# Mutations in a minibinder against a Rieske domain-containing protein

The target is a Rieske domain-containing protein, possibly represented here by a single domain.

Target sequence: MKIIKYLSLLACITFIFTSCSKNDDNVRQNEFIPDYQFDTGSLINTNLPQYNDMEFPNNFIILSNTYGINGVVVFYAGGNNYSAFELTDPNHVIRDCSKLTVTGVIATCNCDDAKSYDILTGQPQEGTTGRYGLKRYYVEKTGNIIRVYNN

Starting binder, 76 residues: SLRRRLRLLKNKKFRRRMRRYVRKEFRKTMKRKRKLFRQLKKPYKKPGELKELYKFLRKQIRSSYINLYYEYLMQA

The site consists almost entirely of loops, spanning target Pro34 to Gln37, Leu43 to Gln50, Ser64 to Asn70 and Val93 to Asp96. The binder meets it with its second and third helices and the loop between them. All structures and effects on binding are computed, not measured.

Each variant is compared with the parent sequence, the best design up to that point. Mutated positions always belong to the binder.

## The polar centre and its flanks

The first variant changes Lys55 to His and Gln60 to Phe. Lys55 grazes target Asp96, while Gln60 hydrogen-bonds to target Asn65, Asn70 and the Ile69 backbone. If these mutations are made, predicted binding is much poorer. No reliable bound arrangement emerges, plausibly because a phenyl ring can neither donate nor accept the hydrogen bonds of the glutamine amide.

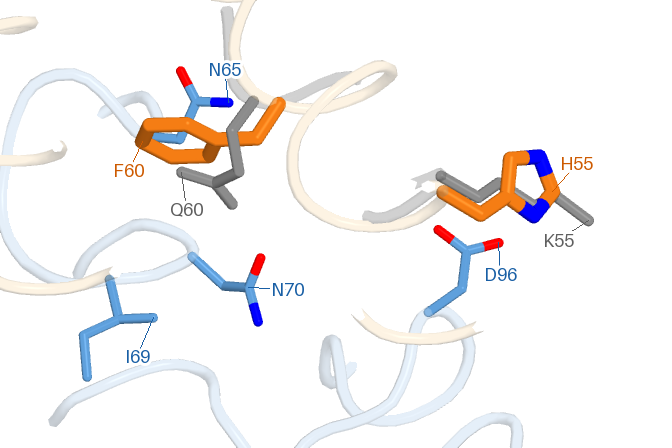
Gln60 to Phe and Lys55 to His near target Asn65, Ile69, Asn70 and Asp96, with old side chains gray, new ones orange and target residues blue. Dashes in these pictures mark polar contacts in a single prediction; the text goes by what most predictions agree on, which may be fewer bonds.

Arg32 to His and Gln39 to Val alter residues resting on target Tyr36 and Pro34, respectively. For this pair, modelled binding gets worse. Both contacts survive and His32 also reaches target Gln37, so the contacts do not explain the decline.

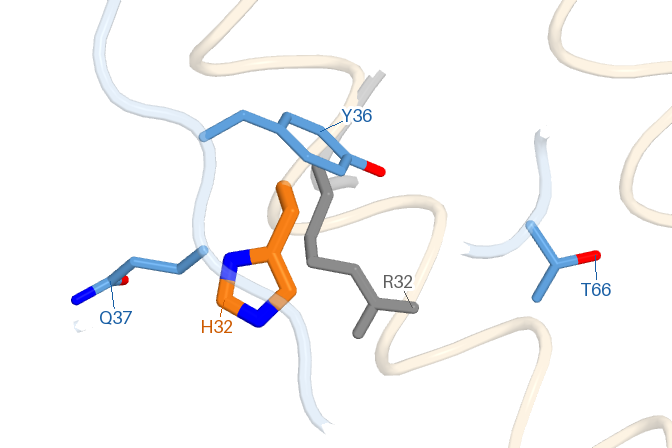
Arg32 to His, with target Tyr36, Gln37 and Thr66.

Arg32 to Glu is combined with Asn67 to Ile, at a residue lying against target Ser64. Relative to the parent sequence, computed binding is weaker. Glu32 bonds to the target Gln37 backbone, and Ile67 stays against Ser64. Binder Lys33 trades its bond to the target Gly68 backbone for one to Tyr36, and binder Met74 loses its backbone bond to target Gln50. These losses may outweigh the gains.

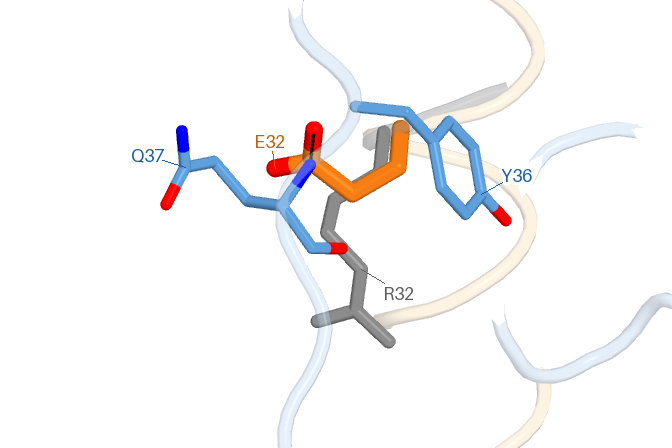
Arg32 to Glu beside target Tyr36 and Gln37, with the old binder laid onto the new pose.

Ser63 to Gly and Asn67 to Tyr replace a hydrogen-bond partner of target Asn65 and the neighbour of target Ser64. The substitutions greatly reduce predicted affinity. Gly63 scarcely reaches Asn65, Tyr67 remains against Ser64, and binder Glu71 no longer packs against the target's Tyr67. Glycine may loosen the helix, and the added ring may crowd the interface.

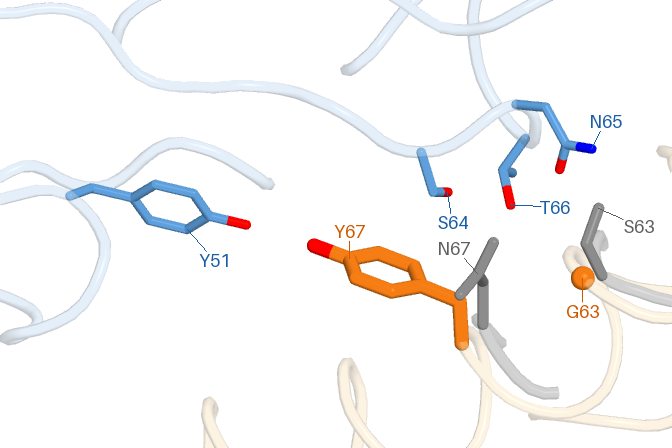
Asn67 to Tyr and Ser63 to Gly, with target Tyr51, Ser64, Asn65 and Thr66.

Tyr44 to Glu changes a loop residue covering target Val93, and Gln60 to Glu changes the amide linking target Asn65, Ile69 and Asn70. Once both are made, the modelled interaction is severely undermined. Glu44 has no lasting contact, and Glu60 holds only Asn65. A carboxylate resembles an amide in shape but cannot donate hydrogen bonds, which probably compounds the lost aromatic packing.

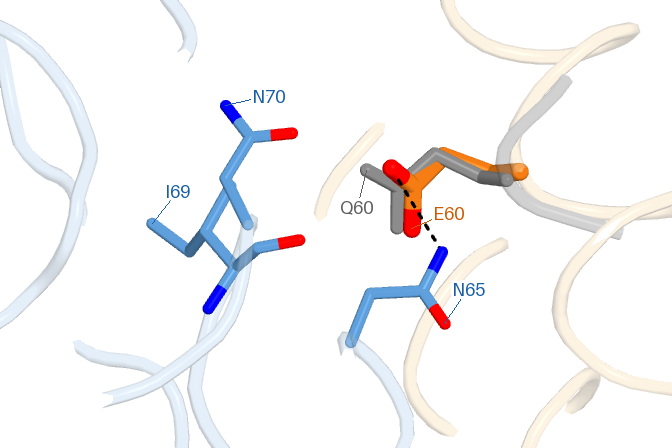
Gln60 to Glu, with target Asn65, Ile69 and Asn70.

Lys33 to Glu is paired with Gln60 to Asn. Like Gln60, Lys33 bonds to the central loop, reaching the backbone of target Asn65, Gly68 and Ile69 while leaning on target Tyr36. With these changes, binding is likely to be far poorer. The binder cannot be placed with confidence. Backbone carbonyls should suit an ammonium group much better than a carboxylate, and asparagine may be too short to stand in for glutamine.

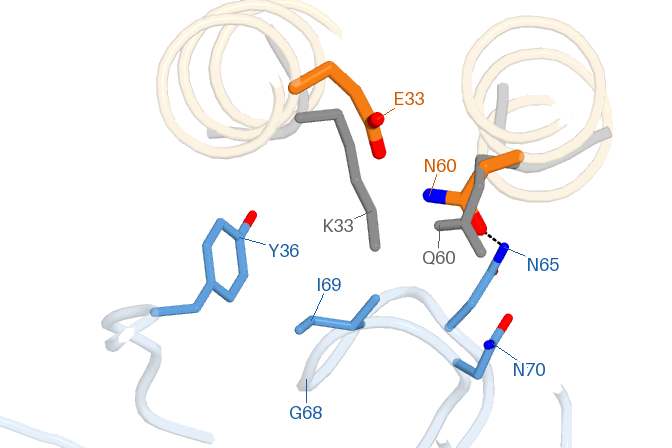
Gln60 to Asn and Lys33 to Glu, with target Tyr36, Asn65, Gly68, Ile69 and Asn70.

## The hydrophobic patch and the Asn65 loop

Leu36 to Phe enlarges a residue nestled among target Pro34, Tyr36 and Ile69, and Phe56 to Tyr adds a hydroxyl to the ring over target Ile94 and Asp96. Here, predicted binding gets much worse. Tyr56 bonds to target Asn70, but Phe36 exchanges target Tyr36 for Ile94, and binder Lys33 loses the target Gly68 and Ile69 backbone. The bulk at position 36 may displace the nearby lysine.

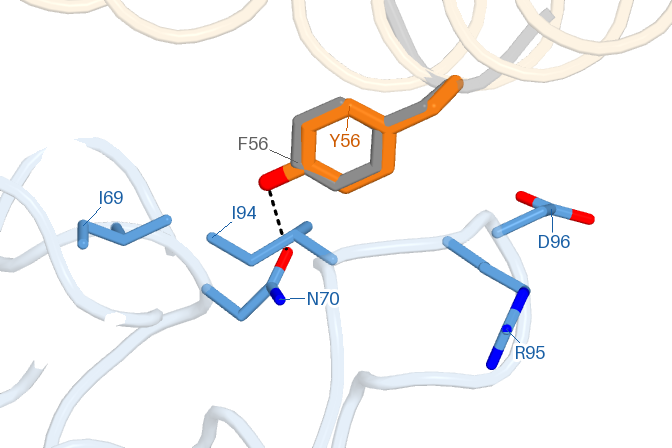
Phe56 to Tyr with target Ile69, Asn70, Ile94, Arg95 and Asp96, the old binder laid onto the new pose.

Glu49 to Asp alters a residue without a stable target contact, and Ser64 to Val replaces a hydrogen-bond partner of target Asn65. Against the parent sequence, computed binding is better. Val64 sits against Asn65, and binder Thr29 now meets target Thr66. Since Asp49 also stays clear of the target, a snugger fit of valine is the likelier cause, though it is not tested alone. This variant becomes the parent sequence.

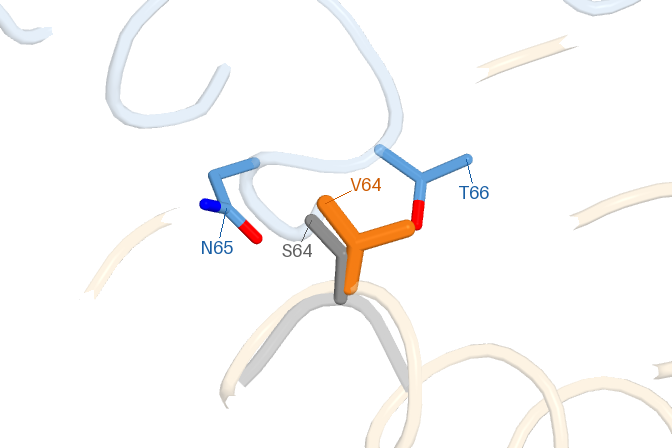
Ser64 to Val, with target Asn65 and Thr66.

Ser63 to Tyr and Val64 to Leu enlarge adjacent residues that both contact target Asn65. The substitutions reduce modelled affinity. Tyr63 only brushes Asn65, and Leu64 moves to target Thr66, which binder Thr29 no longer touches. Binder Glu71 leaves target Leu43 and Tyr67 for a bond to the target's Ser64. There may be too little room here for both larger side chains.

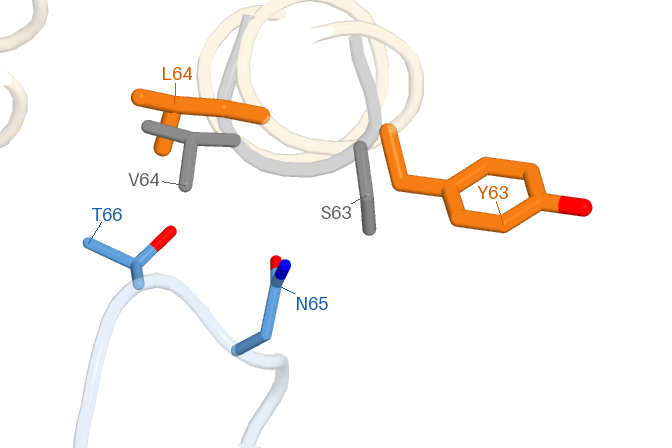
Val64 to Leu and Ser63 to Tyr, with target Asn65 and Thr66.

Arg32 to Gln and Phe56 to Leu change the residue on target Tyr36 and the ring against target Asn70, Ile94 and Asp96. Once they are made, the predicted interaction is essentially preserved. Leu56 makes only glancing contacts, whereas Gln32 extends to target Gln37 and binder Lys33 gains a bond to Tyr36. These effects may cancel, and the parent sequence is retained.

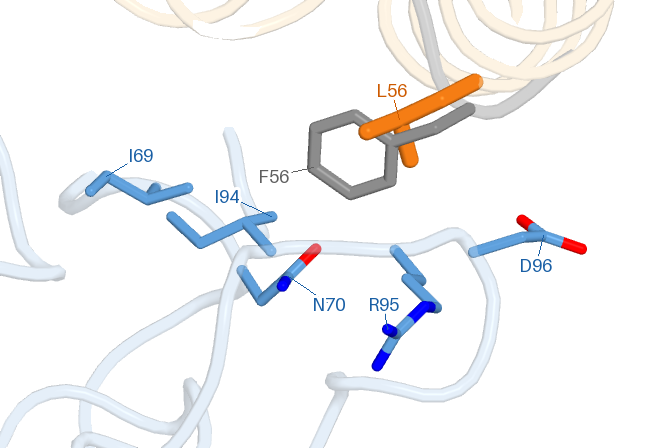
Phe56 to Leu, with target Ile69, Asn70, Ile94, Arg95 and Asp96.

Thr29 to His affects the contact with target Thr66, and Leu36 to Ile the contact with target Pro34, Tyr36 and Ile69. If both are introduced, binding is expected to be much poorer. Ile36 keeps those neighbours, and His29 reaches target Tyr67 and the Thr66 backbone, but the binder shifts and its Met74 loses target Gln50. Either the larger histidine or the differently branched isoleucine could be unseating the helix.

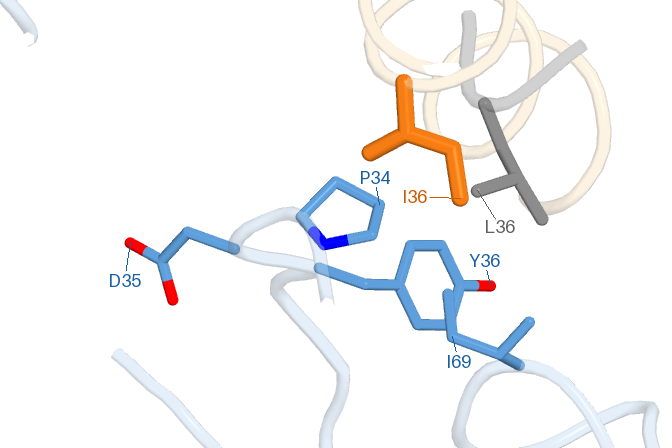
Leu36 to Ile, with target Pro34, Asp35, Tyr36 and Ile69.

## The edges of the interface

Gln39 to Asn shortens the residue on target Pro34, and Asn67 to Gln lengthens the one on target Ser64. With this exchange, computed binding gets worse. Both contacts remain, but binder Lys33 loses the target Ile69 backbone and binder Met74 loses target Gln50. The length of these peripheral side chains may influence how the helices sit.

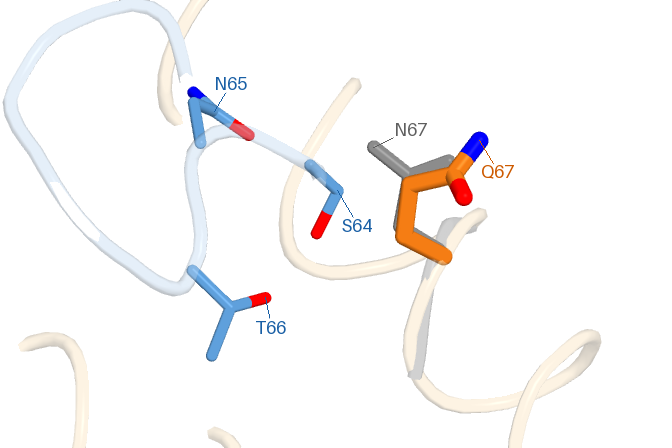
Asn67 to Gln, with target Ser64, Asn65 and Thr66.

Leu68 to Val trims a residue grazing target Thr66, and Gln75 to Ala trims one grazing target Leu43, Leu48 and Gln50. Compared with the parent sequence, predicted binding is weaker. The new residues also touch only lightly, while binder Glu71 again leaves target Leu43 and Tyr67 for the target's Ser64. The original residues may help hold the end of the helix in place.

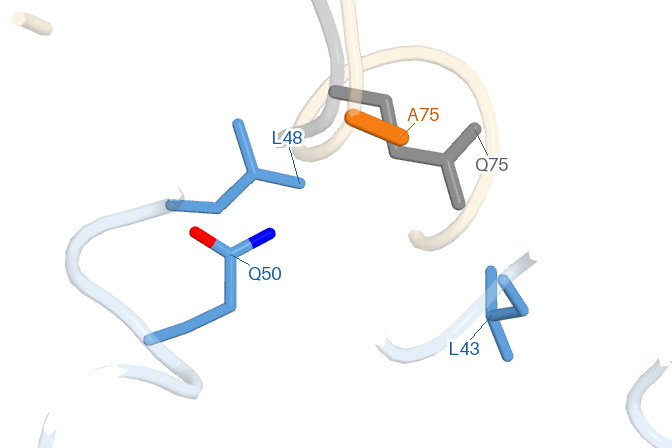
Gln75 to Ala, with target Leu43, Leu48 and Gln50.

Leu53 to Asn changes a marginal neighbour of target Ile94. It accompanies Glu71 to Phe, at a residue that lies on target Leu43 and bonds to target Tyr67. The substitutions lower modelled affinity. Phe71 meets target Leu43 and Tyr51 but cannot make that bond, Asn53 has no lasting contact, and binder Met74 loses target Gln50. The added aromatic packing apparently fails to compensate.

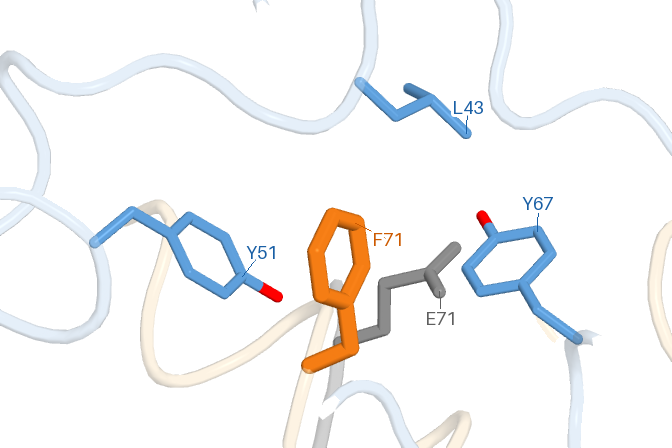
Glu71 to Phe, with target Leu43, Tyr51 and Tyr67.

## Around target Asn70, Asn65 and Tyr36

Phe56 to Trp and Gln60 to Asn alter the ring over target Ile94 and Asp96 and the central amide, both adjoining target Asn70. Once they are made, the predicted interaction is greatly weakened. No dependable binding geometry is found. Every variant lacking Gln60 fares very poorly, suggesting that both its reach and its amide matter, although each carries a second mutation.

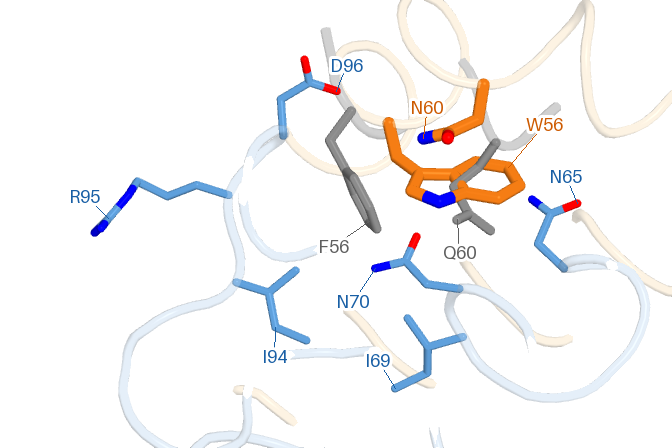
Phe56 to Trp and Gln60 to Asn with target Asn65, Ile69, Asn70, Ile94, Arg95 and Asp96, the variant laid onto the earlier design's pose.

Arg32 to Gln, on target Tyr36, is now combined with Phe56 to Tyr, against target Asn70, Ile94 and Asp96. With these mutations, binding is likely to be better. Tyr56 keeps Ile94 and Asp96 and hydrogen-bonds to Asn70, Gln32 reaches target Gln37, and binder Pro43 meets target Val93. The earlier Gln32 variant differs only in having Leu56, so tyrosine outperforms leucine, probably by combining a ring with a hydroxyl. This also points to Phe36 as the liability in the previous Tyr56 variant. Gln32 and Tyr56 enter the parent sequence.

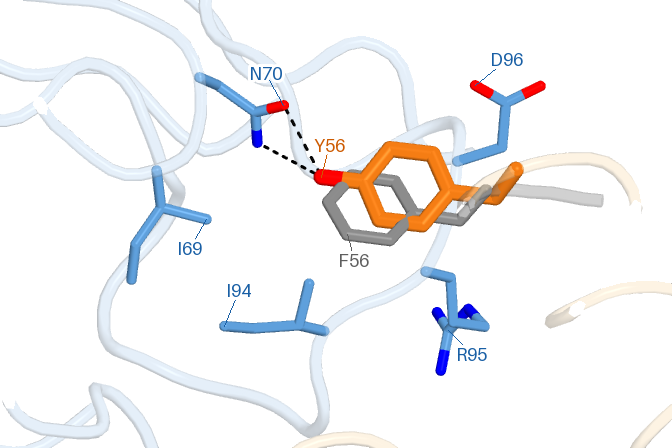
Phe56 to Tyr, with target Ile69, Asn70, Ile94, Arg95 and Asp96.

Ser63 to Lys and Glu71 to Lys put positive charges on the partners of target Asn65 and of target Leu43 and Tyr67, respectively. In this case, modelled binding gets worse. Lys71 keeps Leu43 and a bond to Tyr67, but Lys63 gives up Asn65 and approaches target Lys99. Repulsion may contribute, as may the loss of the bond from binder Gln60 to the target Ile69 backbone.

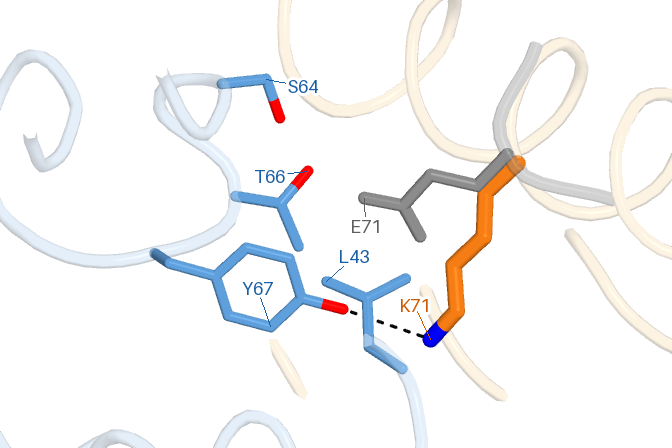
Glu71 to Lys, with target Leu43, Ser64, Thr66 and Tyr67.

Gln32 to Ala shortens the residue on target Tyr36 and Gln37, and Ser63 to Glu removes the hydroxyl bonded to target Asn65. Relative to the parent sequence, computed binding is about equivalent. Ala32 retains only Tyr36, and Glu63 just skims Asn65. The lost contacts seem dispensable, unless the new charge offsets them. Neither mutation is kept.

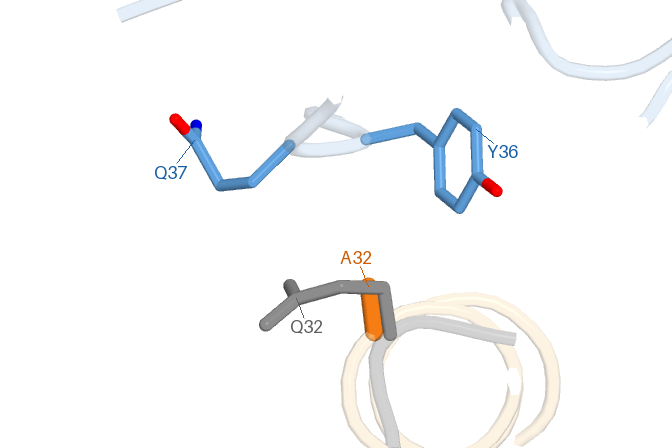
Gln32 to Ala, with target Tyr36 and Gln37.

Gln32 to Ala, again at target Tyr36 and Gln37, is paired with Tyr56 to Trp, at the residue bonded to target Asn70. The substitutions reduce predicted affinity. Trp56 lies against target Ile69, Ile94 and Asp96 without the Asn70 bond. Binder Pro43 and Tyr44 lose target Val93, and Tyr44 loses its bond to the Ile94 backbone. Because Ala32 is tolerated in the preceding variant, the bulky indole is the likelier cause.

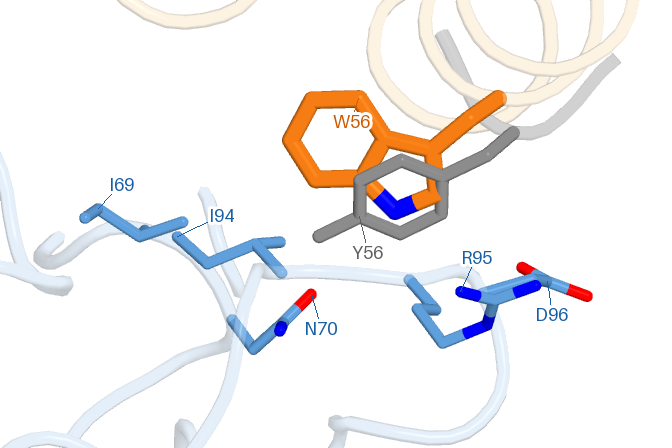
Tyr56 to Trp, with target Ile69, Asn70, Ile94, Arg95 and Asp96.

## The resulting interface

The best design carries Arg32 to Gln, Glu49 to Asp, Phe56 to Tyr and Ser64 to Val. Its interface is modelled with confidence, and it is predicted to bind far better than the starting binder.

Final sequence: SLRRRLRLLKNKKFRRRMRRYVRKEFRKTMKQKRKLFRQLKKPYKKPGDLKELYKYLRKQIRSVYINLYYEYLMQA

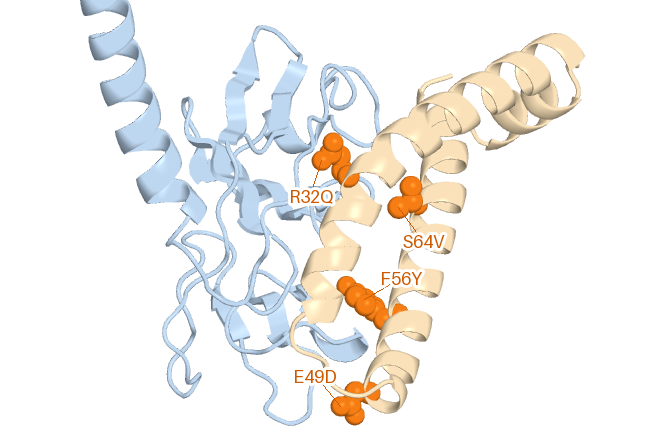
The whole final complex, with the target pale blue, the binder pale orange and side chains that differ from the start as orange spheres.

Because mutations come in pairs, preferences at single positions remain inferences. At the centre, the predictions favor hydrogen-bond donors that reach the target loop from Asn65 to Asn70, supplied by binder Lys33 and Gln60. Beside them, they favor leucine at binder position 36, tyrosine at 56 to cover target Ile94 and bond to Asn70, and a compact valine at 64. Binder Leu40 on target Pro34 and Ile94, and the salt bridge from binder Lys59 to target Asp96, are present at the start and the end but untested.

At the edges, the predictions favor keeping binder Tyr44 on target Val93, Glu71 against target Leu43 and Tyr67, and Thr29, Gln39 and Asn67 as they are. Binder position 32 accepts glutamine or alanine, and 63 accepts serine or glutamate. The models argue against replacing Gln60, making position 33 acidic, adding bulk at 36 or 64, using tryptophan at 56, and placing a positive charge near target Lys99.